Substitutions in a nanobody against a YbjN domain-containing protein

The target is a YbjN domain-containing protein from Alphaproteobacteria.

Target sequence: MAPSQNQHDILLGDPIELVTRFVTNQDWLLQRRAENAVLVEVPGKWCDYQLAVTWQHNEEAMQVTCRIDVRCENDRMGDIALLAALLNQQIFMGHLALDIGTGELELRHTLPLRGAGGATPEQIEDVVDIMLGECEHCFPAIYQVAQGALSANDAAAAVMFTTEGEA

Starting nanobody, numbered sequentially rather than by an antibody scheme: EVQLVESGGGVVQPGGSLRLSCAASGFTFKNHAMSWVRQAPGKGPEWVSSIAKDEDGTMYADSVKGRFTISRDNSKNTLYLQMNSLRPEDTALYYCAKDITPRSYYGRSSQGTLVTVSS

Predicted complex (target, then binder):
């Protein structure tokens, strides 16, 4: 028996409605709202992120993507692909996906909700906050590899050693 | 319109120091990360350093790490690059760019400031 099921009023809601409320309470630009989707521009430390949240009715799952506004030229594509693979070993939530045709990267995560009856506001906040944090954490490595300033191996190593603020 | 005006370049001996400035106008400076880029004669542009919107995040090319320090004063809409322990290979036209993405289109319109490191 799970104590949380019996101890508290667990407020479950429509994931898209909850995301809409959450982003409205932020100083974020709501670019598009549809019945099953929300598109938000989120200011980041380095750039603005394109955050997309969609509800997949047949799978009863919430998909979250965060597009990282860094474009990789063809001669850097191999290193960015290797970097994405290396960073994906470290990312707590989500995974980096590289569009080979455009050289663009996004962080993707799918939260299955079948059998739950909805999501809590805390789940929505955590997924969005964690994914944005992962994007911010990885951004310097992605940018420096895209610029040709670091190899993928060196950039991935730098991310691992700077996570906790050590010199 | 976006305007970026660089200053502080000059001729300096190896081991010397210079401080570059970039005065920004035509946009909300504090809402944008900023970069320094340099272009040596006969070479393509080389990214040097970037600073986040809130001054806490900085990035440096390996060739300048430990010698150069990027900073900003959001109240004066000004970006800085402190260059220490200068080397002949640092000789280049230095310019600032709004934002740090490949879409730093506005950096192409600035004149830059020339740094020459020679004895």
């Amino acid at each position: 028996m799970a104590p949380s099921q019996n101890q508290h009023d667990i407020l479950l809601g429509d994931p898209i409605e909850l995301v809409t409320r959450f982003v409205t309470n932020q100083d974020w630009l709501l670019q598009r709202r549809a019945e099953n989707a929300v598109l938000v521009e989120v200011p980041g430390k380095w750039c603005d992120y394109q955050l997309a949240v969609t509800w997949q009715h047949n799978e009863e799952a919430m998909q979250v993507t965060c597009r990282i506004d860094v474009r990789c030229e063809n001669d850097r594509m191999g290193d960015i692909a290797l970097l994405a693979a290396l960073l994906n070993q470290q990312i707590f939530m989500g995974h980096l996906a590289l569009d080979i045709g455009t050289g663009e990267l996004e962080l993707r995560h799918t939260l299955p909700l079948r059998g739950a009856g909805g999501a809590t506001p805390e789940q929505i906040e955590d997924v969005v906050d964690i994914m944005l944090g992962e994007c911010e954490h990885c951004f310097p490595a992605i940018y420096q590899v895209a610029q040709g300033a670091l190899s993928a191996n060196d950039a991935a190593a730098a991310v691992m050693f700077t996570t906790e603020g050590e010199a | 319109e976006v305007q970026l005006v660089e200053s502080g370049g000059g001729v300096v001996q190896p081991g010397g120091s210079l401080r570059l400035s970039c005065a920004a106008s035509g946009f909300t400076f504090k809402n944008h990360a900023m970069s320094w880029v340099r272009q040596a004669p006969g070479k393509g542009p080389e990214w040097v350093s970037s600073i986040a919107k809130d001054e806490d995040g900085t990035m440096y090319a390996d060739s300048v790490k430990g010698r150069f320090t990027i900073s900003r004063d959001n109240s004066k809409n000004t970006l800085y690059l402190q260059m220490n322990s200068l080397r002949p290979e640092d000789t280049a036209l230095y310019y600032c760019a709004k934002d740090i993405t490949p879409r730093s289109y506005y950096g192409r319109s600035s004149q830059g400031t020339l740094v020459t490191v020679s004895s």

Every structure and binding verdict here is a prediction from a modeled interface, not a measurement.

Is the p.Ala33Gly + p.Ser35Thr + p.Lys53Phe variant likely to gain or lose affinity? It is likely to lose a great deal. In the starting design, binder Lys53 hydrogen-bonds to the backbone of target Gly44 and Lys45 and forms a salt bridge with target Asp48, while binder Ala33 rests against target Trp46. Phenylalanine cannot supply that charge, and glycine lacks alanine's methyl group. Either loss could matter, but the variant has no reliable modeled placement. The starting design remains the template, the best design so far, on which each trial builds.

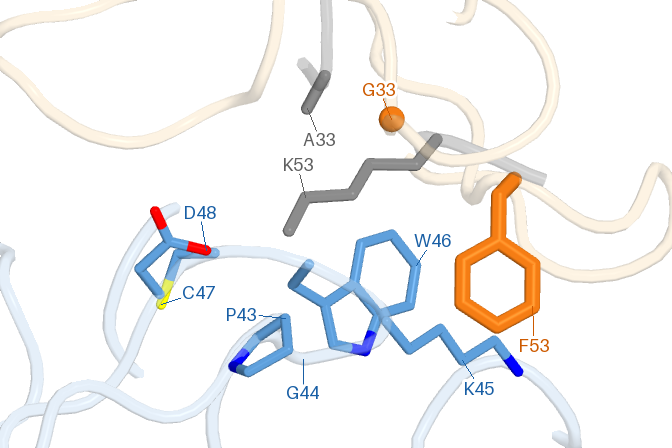
Binder p.Lys53Phe and p.Ala33Gly near target Gly44, Lys45, Trp46 and Asp48, with old side chains gray, new ones orange and target residues blue. Dashes in these pictures mark polar contacts in a single prediction; only those that persist from model to model count as bonds in the text.

Would the p.Ile100Phe variant bind better or worse than the template? Better, the prediction says. Binder Ile100 lies against target Trp46, Phe139 and Tyr143, and phenylalanine keeps these partners, although a backbone hydrogen bond to Tyr143 disappears. Its larger nonpolar surface probably fits this aromatic patch well enough to outweigh that loss. The variant becomes the template.

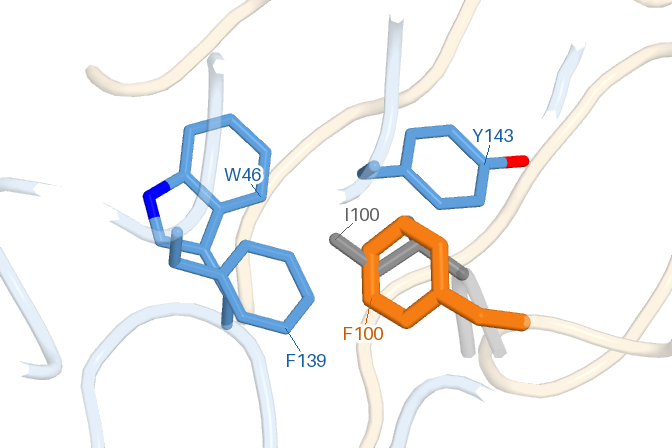
Binder p.Ile100Phe beside target Trp46, Phe139 and Tyr143.

Is p.Ala33Tyr + p.Ala52Val + p.Lys53Ser a help, a hindrance or neither? It is predicted to be a severe hindrance. Both binder alanines sit against target Trp46, where larger side chains may not fit, and serine cannot replace the salt bridge from binder Lys53 to target Asp48. These are inferences from the template, since the variant's position on the target is uncertain.

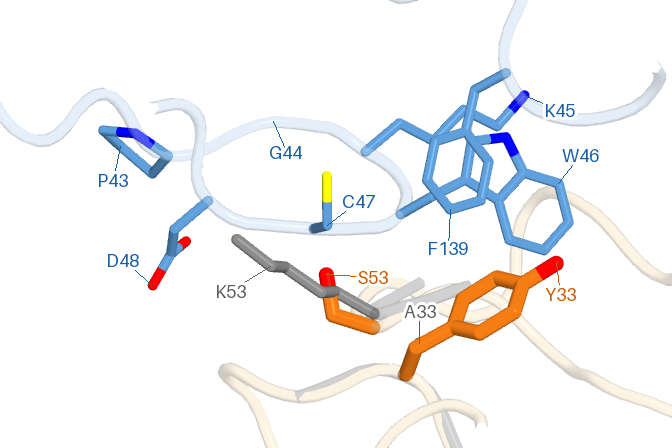
Binder p.Lys53Ser and p.Ala33Tyr, overlaid on the template's pose, near target Lys45, Trp46, Asp48 and Phe139.

Does p.Ala52Ser + p.Phe100Leu + p.Pro102Ser make the binder stickier? Yes, it is modeled as stickier. Binder Ser52 meets target Lys45 and Trp46 as alanine does, and binder Leu100 keeps phenylalanine's aromatic partners. Binder Pro102 only grazes target Glu73, and its replacement has no consistent contact. Such similar contacts do not explain the gain, and no single substitution can claim it. All three pass into the template.

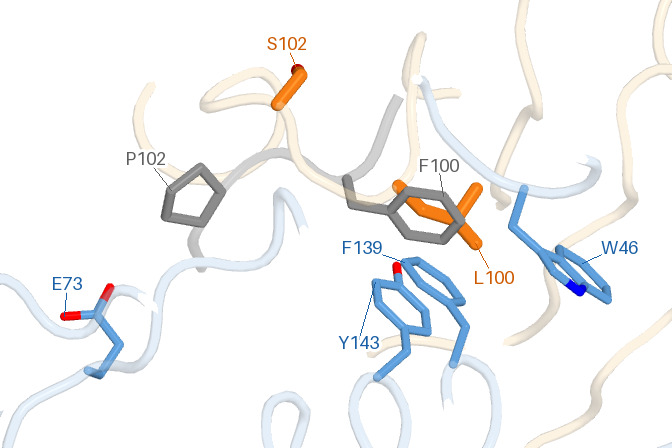
Binder p.Phe100Leu and p.Pro102Ser with target Trp46, Glu73, Phe139 and Tyr143.

Does p.Ser52Trp hurt or help binding? It is expected to hurt badly. Binder Ser52 is tucked against target Lys45 and Trp46, and with tryptophan there, no dependable bound arrangement emerges. Because the substitution comes alone, the loss belongs to this position, which probably has no room for an indole ring.

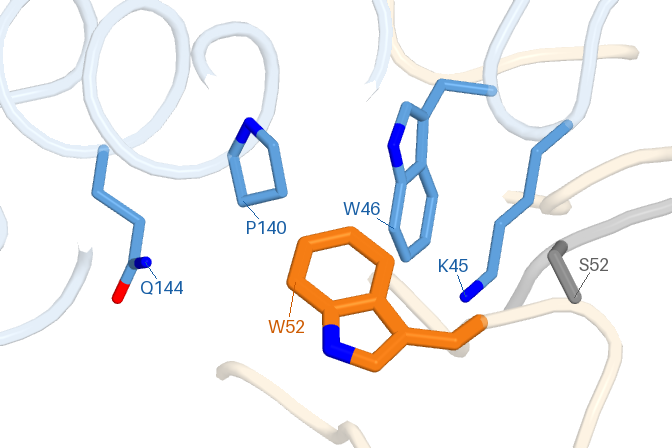
Binder p.Ser52Trp near target Lys45, Trp46, Pro140 and Gln144.

Is the p.Ser35Thr + p.Ser50Asp + p.Tyr105Trp variant worse at binding than the template? Yes, it is computed to be worse. Yet contacts appear: binder Asp50 hydrogen-bonds to target Tyr143, which serine only brushes, and binder Trp105 reaches target Tyr143 and Gln147. Binder position 35 stays marginal, while binder Lys53 stops leaning on target Gly44. Stripping water from the new carboxylate may cost more than its hydrogen bond returns, so added contacts need not mean a better interface.

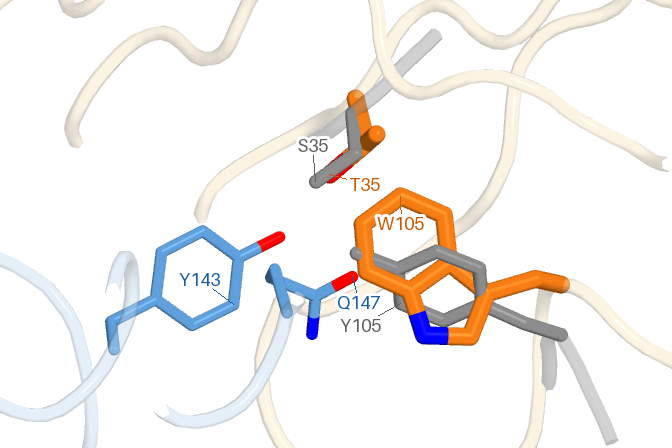
Binder p.Tyr105Trp and p.Ser35Thr with target Tyr143 and Gln147.

Is affinity likely to rise or fall with p.Ser50Thr + p.Ser52Gly? It is likely to fall steeply. In the template, binder Ser50 skims target Trp46 and Tyr143, and binder Ser52 meets target Lys45 and Trp46. The variant cannot be placed with confidence. Threonine's branch may crowd the first site, or glycine may remove packing and loosen the loop at the second.

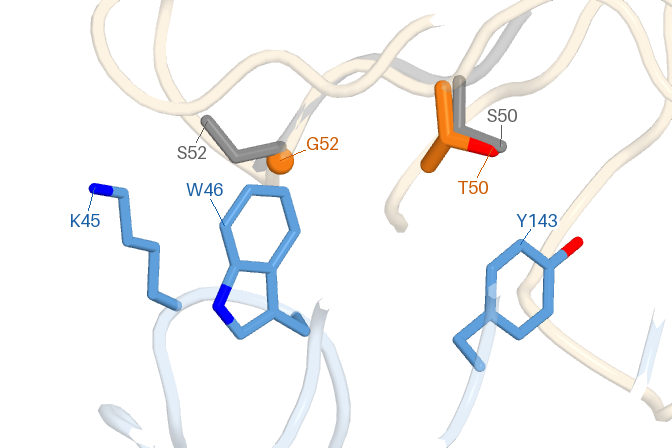
Binder p.Ser52Gly and p.Ser50Thr beside target Lys45, Trp46 and Tyr143.

Would the p.Asp54Trp + p.Leu100Glu variant bind better or worse than the template? Far worse, by prediction. Binder Trp54 lies against target Lys45, which aspartate hardly reaches, and binder Asp56 joins it there. Binder Glu100, however, keeps target Trp46 and Phe139 while losing Tyr143. A charge pressed into that aromatic patch is a plausible cause, although the tryptophan may share the blame.

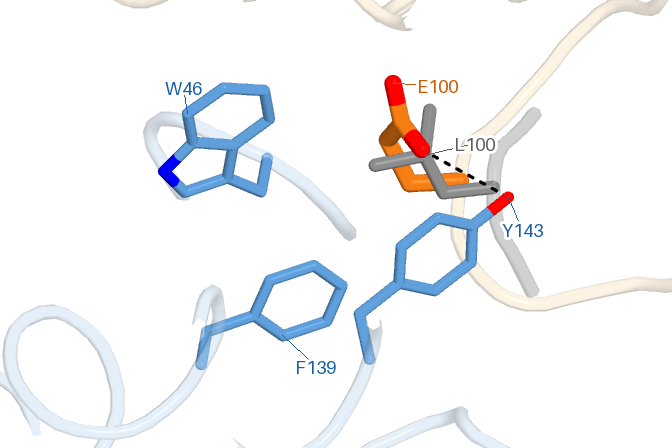
Binder p.Leu100Glu with target Trp46, Phe139 and Tyr143.

What is the verdict on p.Ser50Trp + p.Met59Tyr + p.Tyr106Asn: help, hindrance or neither? A major hindrance is predicted. The flexible binder Met59 spans target Trp46, Pro140, Tyr143 and Gln144, with binder Ser50 at the edge of the same surface. Two rigid rings may overfill this space, though the variant yields no trustworthy complex to inspect. Binder Tyr106 has no regular target partner in this template.

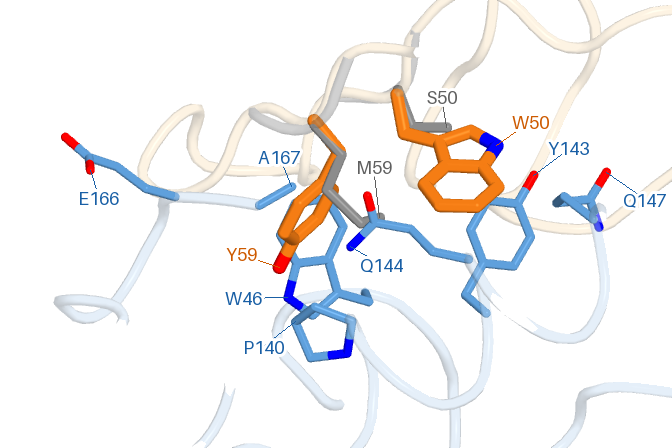
Binder p.Met59Tyr and p.Ser50Trp, overlaid on the template's pose, near target Trp46, Pro140, Tyr143 and Gln144.

Does p.Ala33Val + p.Ser52Glu + p.Thr101Asn make the binder stickier? No, it is modeled as much less sticky. Binder Val33 still meets target Trp46, binder Glu52 still meets target Lys45 and Trp46, and binder Asn101 just reaches target Tyr143. However, binder Lys53 loses its packing against target Gly44 and its backbone hydrogen bond with target Lys45. The larger side chains may push this target loop out of register, and the glutamate gains no salt bridge in return.

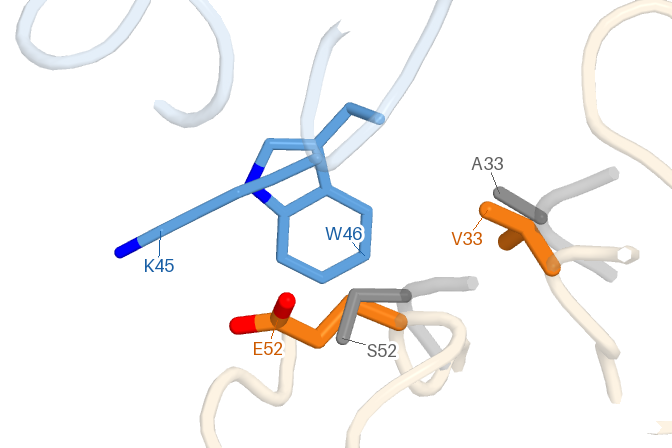
Binder p.Ser52Glu and p.Ala33Val beside target Lys45 and Trp46.

Does p.Ser104Ala hurt or help? Neither, as predicted binding stays about the same. Serine and alanine both lack a lasting target contact at binder position 104, so the hydroxyl seems to contribute little in this setting. The template keeps its serine.

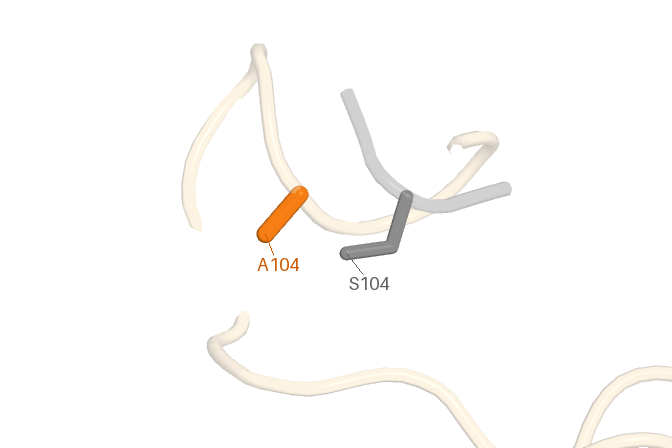
Binder p.Ser104Ala, with no target residue close enough to be drawn.

Is the p.Gly57Trp variant worse at binding than the template? Yes, it is computed to be much worse. Binder Gly57 lightly touches target Lys45 and Trp46, whereas tryptophan presses against both and against target Pro140. The contacts alone do not explain the loss. The ring may crowd the site, or the binder loop may need a backbone shape that glycine adopts most easily.

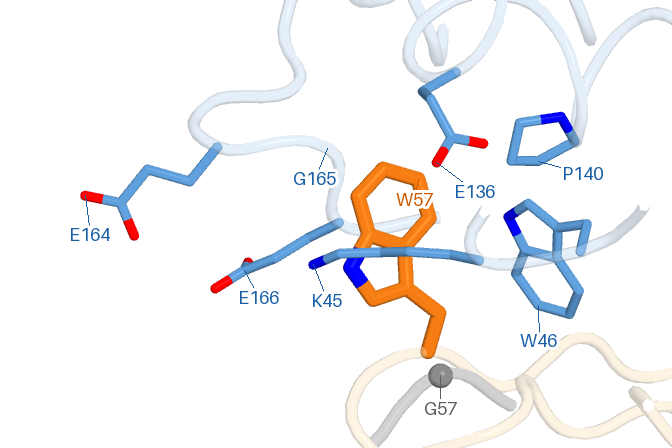
Binder p.Gly57Trp near target Lys45, Trp46 and Pro140.

Is the p.Lys53Asn + p.Leu100Phe + p.Tyr106Arg variant likely to gain or lose affinity? It is likely to lose heavily, and its modeled placement is unreliable. Asparagine is shorter than binder Lys53 and has no charge to offer target Asp48. Phenylalanine at binder position 100 serves well in an earlier template, so losing the lysine is the stronger suspect, though the new arginine cannot be excluded.

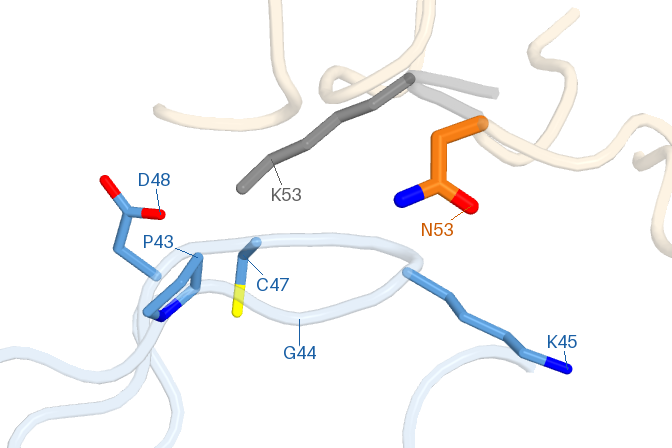
Binder p.Lys53Asn with target Gly44, Lys45 and Asp48.

Would the p.Thr101Lys + p.Tyr105Asp variant bind better or worse than the template? It is predicted to bind better. Neither old residue engages the target consistently. Now binder Lys101 makes backbone hydrogen bonds with target Tyr143 and Gln147, and binder Asp105 forms a salt bridge with target Arg71. The residues between them join in: binder Ser102 and Ser104 hydrogen-bond to target Arg71, and binder Arg103 gains a backbone hydrogen bond to target Glu73, though binder Trp47 loses touch with target Ala149. The charge pair may help settle the whole loop on this polar surface, but the substitutions' effects cannot be separated. Both enter the template.

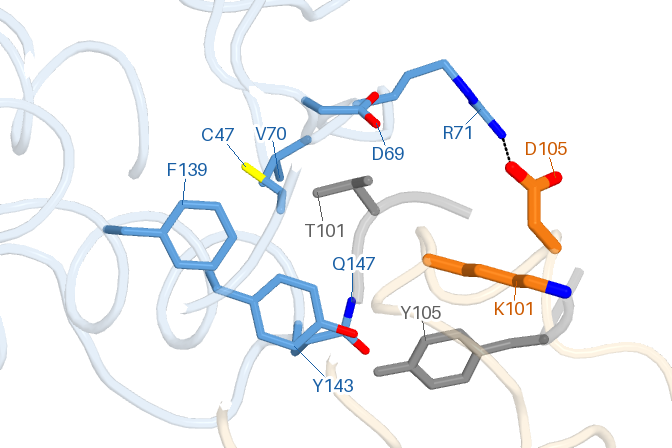
Binder p.Thr101Lys and p.Tyr105Asp near target Arg71, Tyr143 and Gln147.

Is p.Ser52Asp + p.Ser102Val a help, a hindrance or neither? A hindrance is expected. Binder Ser102 now hydrogen-bonds to target Arg71 and Glu73, whereas valine, lacking a hydroxyl, merely rests against Arg71. Binder Arg103 also loses its backbone bond to target Glu73, and binder Ser104 its bond to target Arg71. This broken network is a likely cause, although binder Asp52, still against target Lys45 and Trp46, may carry its own cost.

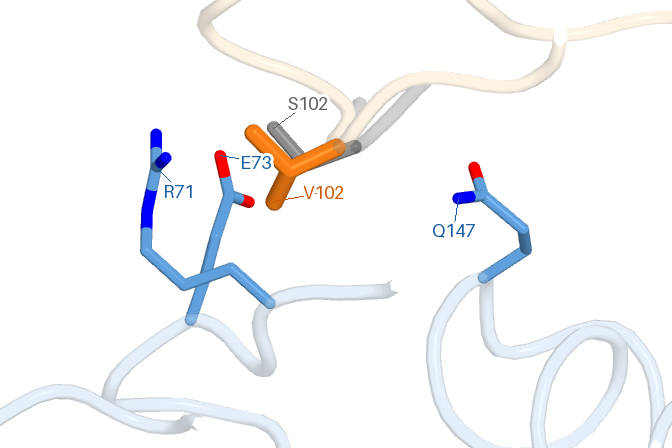
Binder p.Ser102Val beside target Arg71, Glu73 and Gln147.

The best design overall carries p.Ala52Ser + p.Ile100Leu + p.Thr101Lys + p.Pro102Ser + p.Tyr105Asp. It is predicted to bind far better than the starting nanobody, with a confidently modeled interface.

Final sequence: EVQLVESGGGVVQPGGSLRLSCAASGFTFKNHAMSWVRQAPGKGPEWVSSISKDEDGTMYADSVKGRFTISRDNSKNTLYLQMNSLRPEDTALYYCAKDLKSRSDYGRSSQGTLVTVSS

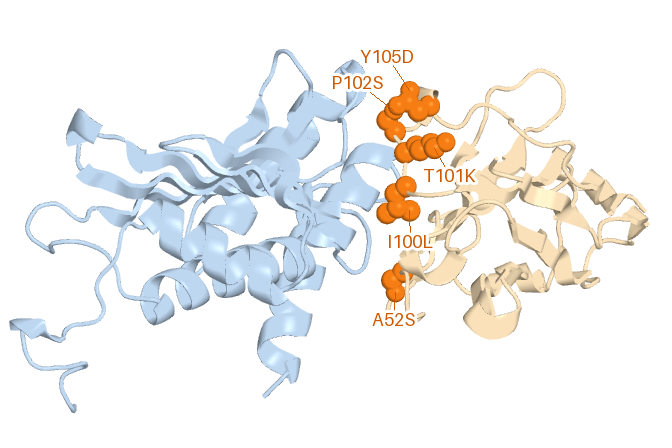
The whole final complex, with the target pale blue, the binder pale orange and side chains that differ from the start as orange spheres.

The predictions favor nonpolar cover for target Trp46, Phe139 and Tyr143: leucine or phenylalanine at binder position 100, supported by binder Met59 and Trp47. Along the target loop around Lys45, they favor the binder's small Ala33, Ser50, Gly57 and serine or alanine at 52, with binder Lys53 reaching the target backbone and Asp48. Every variant lacking that lysine fares far worse, although each also carries other substitutions.

They also favor a polar binder loop from 101 to 106. In the final model, binder Lys101 and Tyr106 hydrogen-bond to target Tyr143, binder Ser102 and Ser104 to target Arg71 and Glu73, and salt bridges join binder Arg103 to target Glu73 and Asp75 and binder Asp105 to target Arg71. The predictions argue most directly against tryptophan at binder positions 52 and 57. Less certainly, because the evidence comes from combined substitutions, they disfavor extra bulk at binder positions 33 and 50, acidic residues at 50, 52 and 100, and removing the hydroxyl at 102.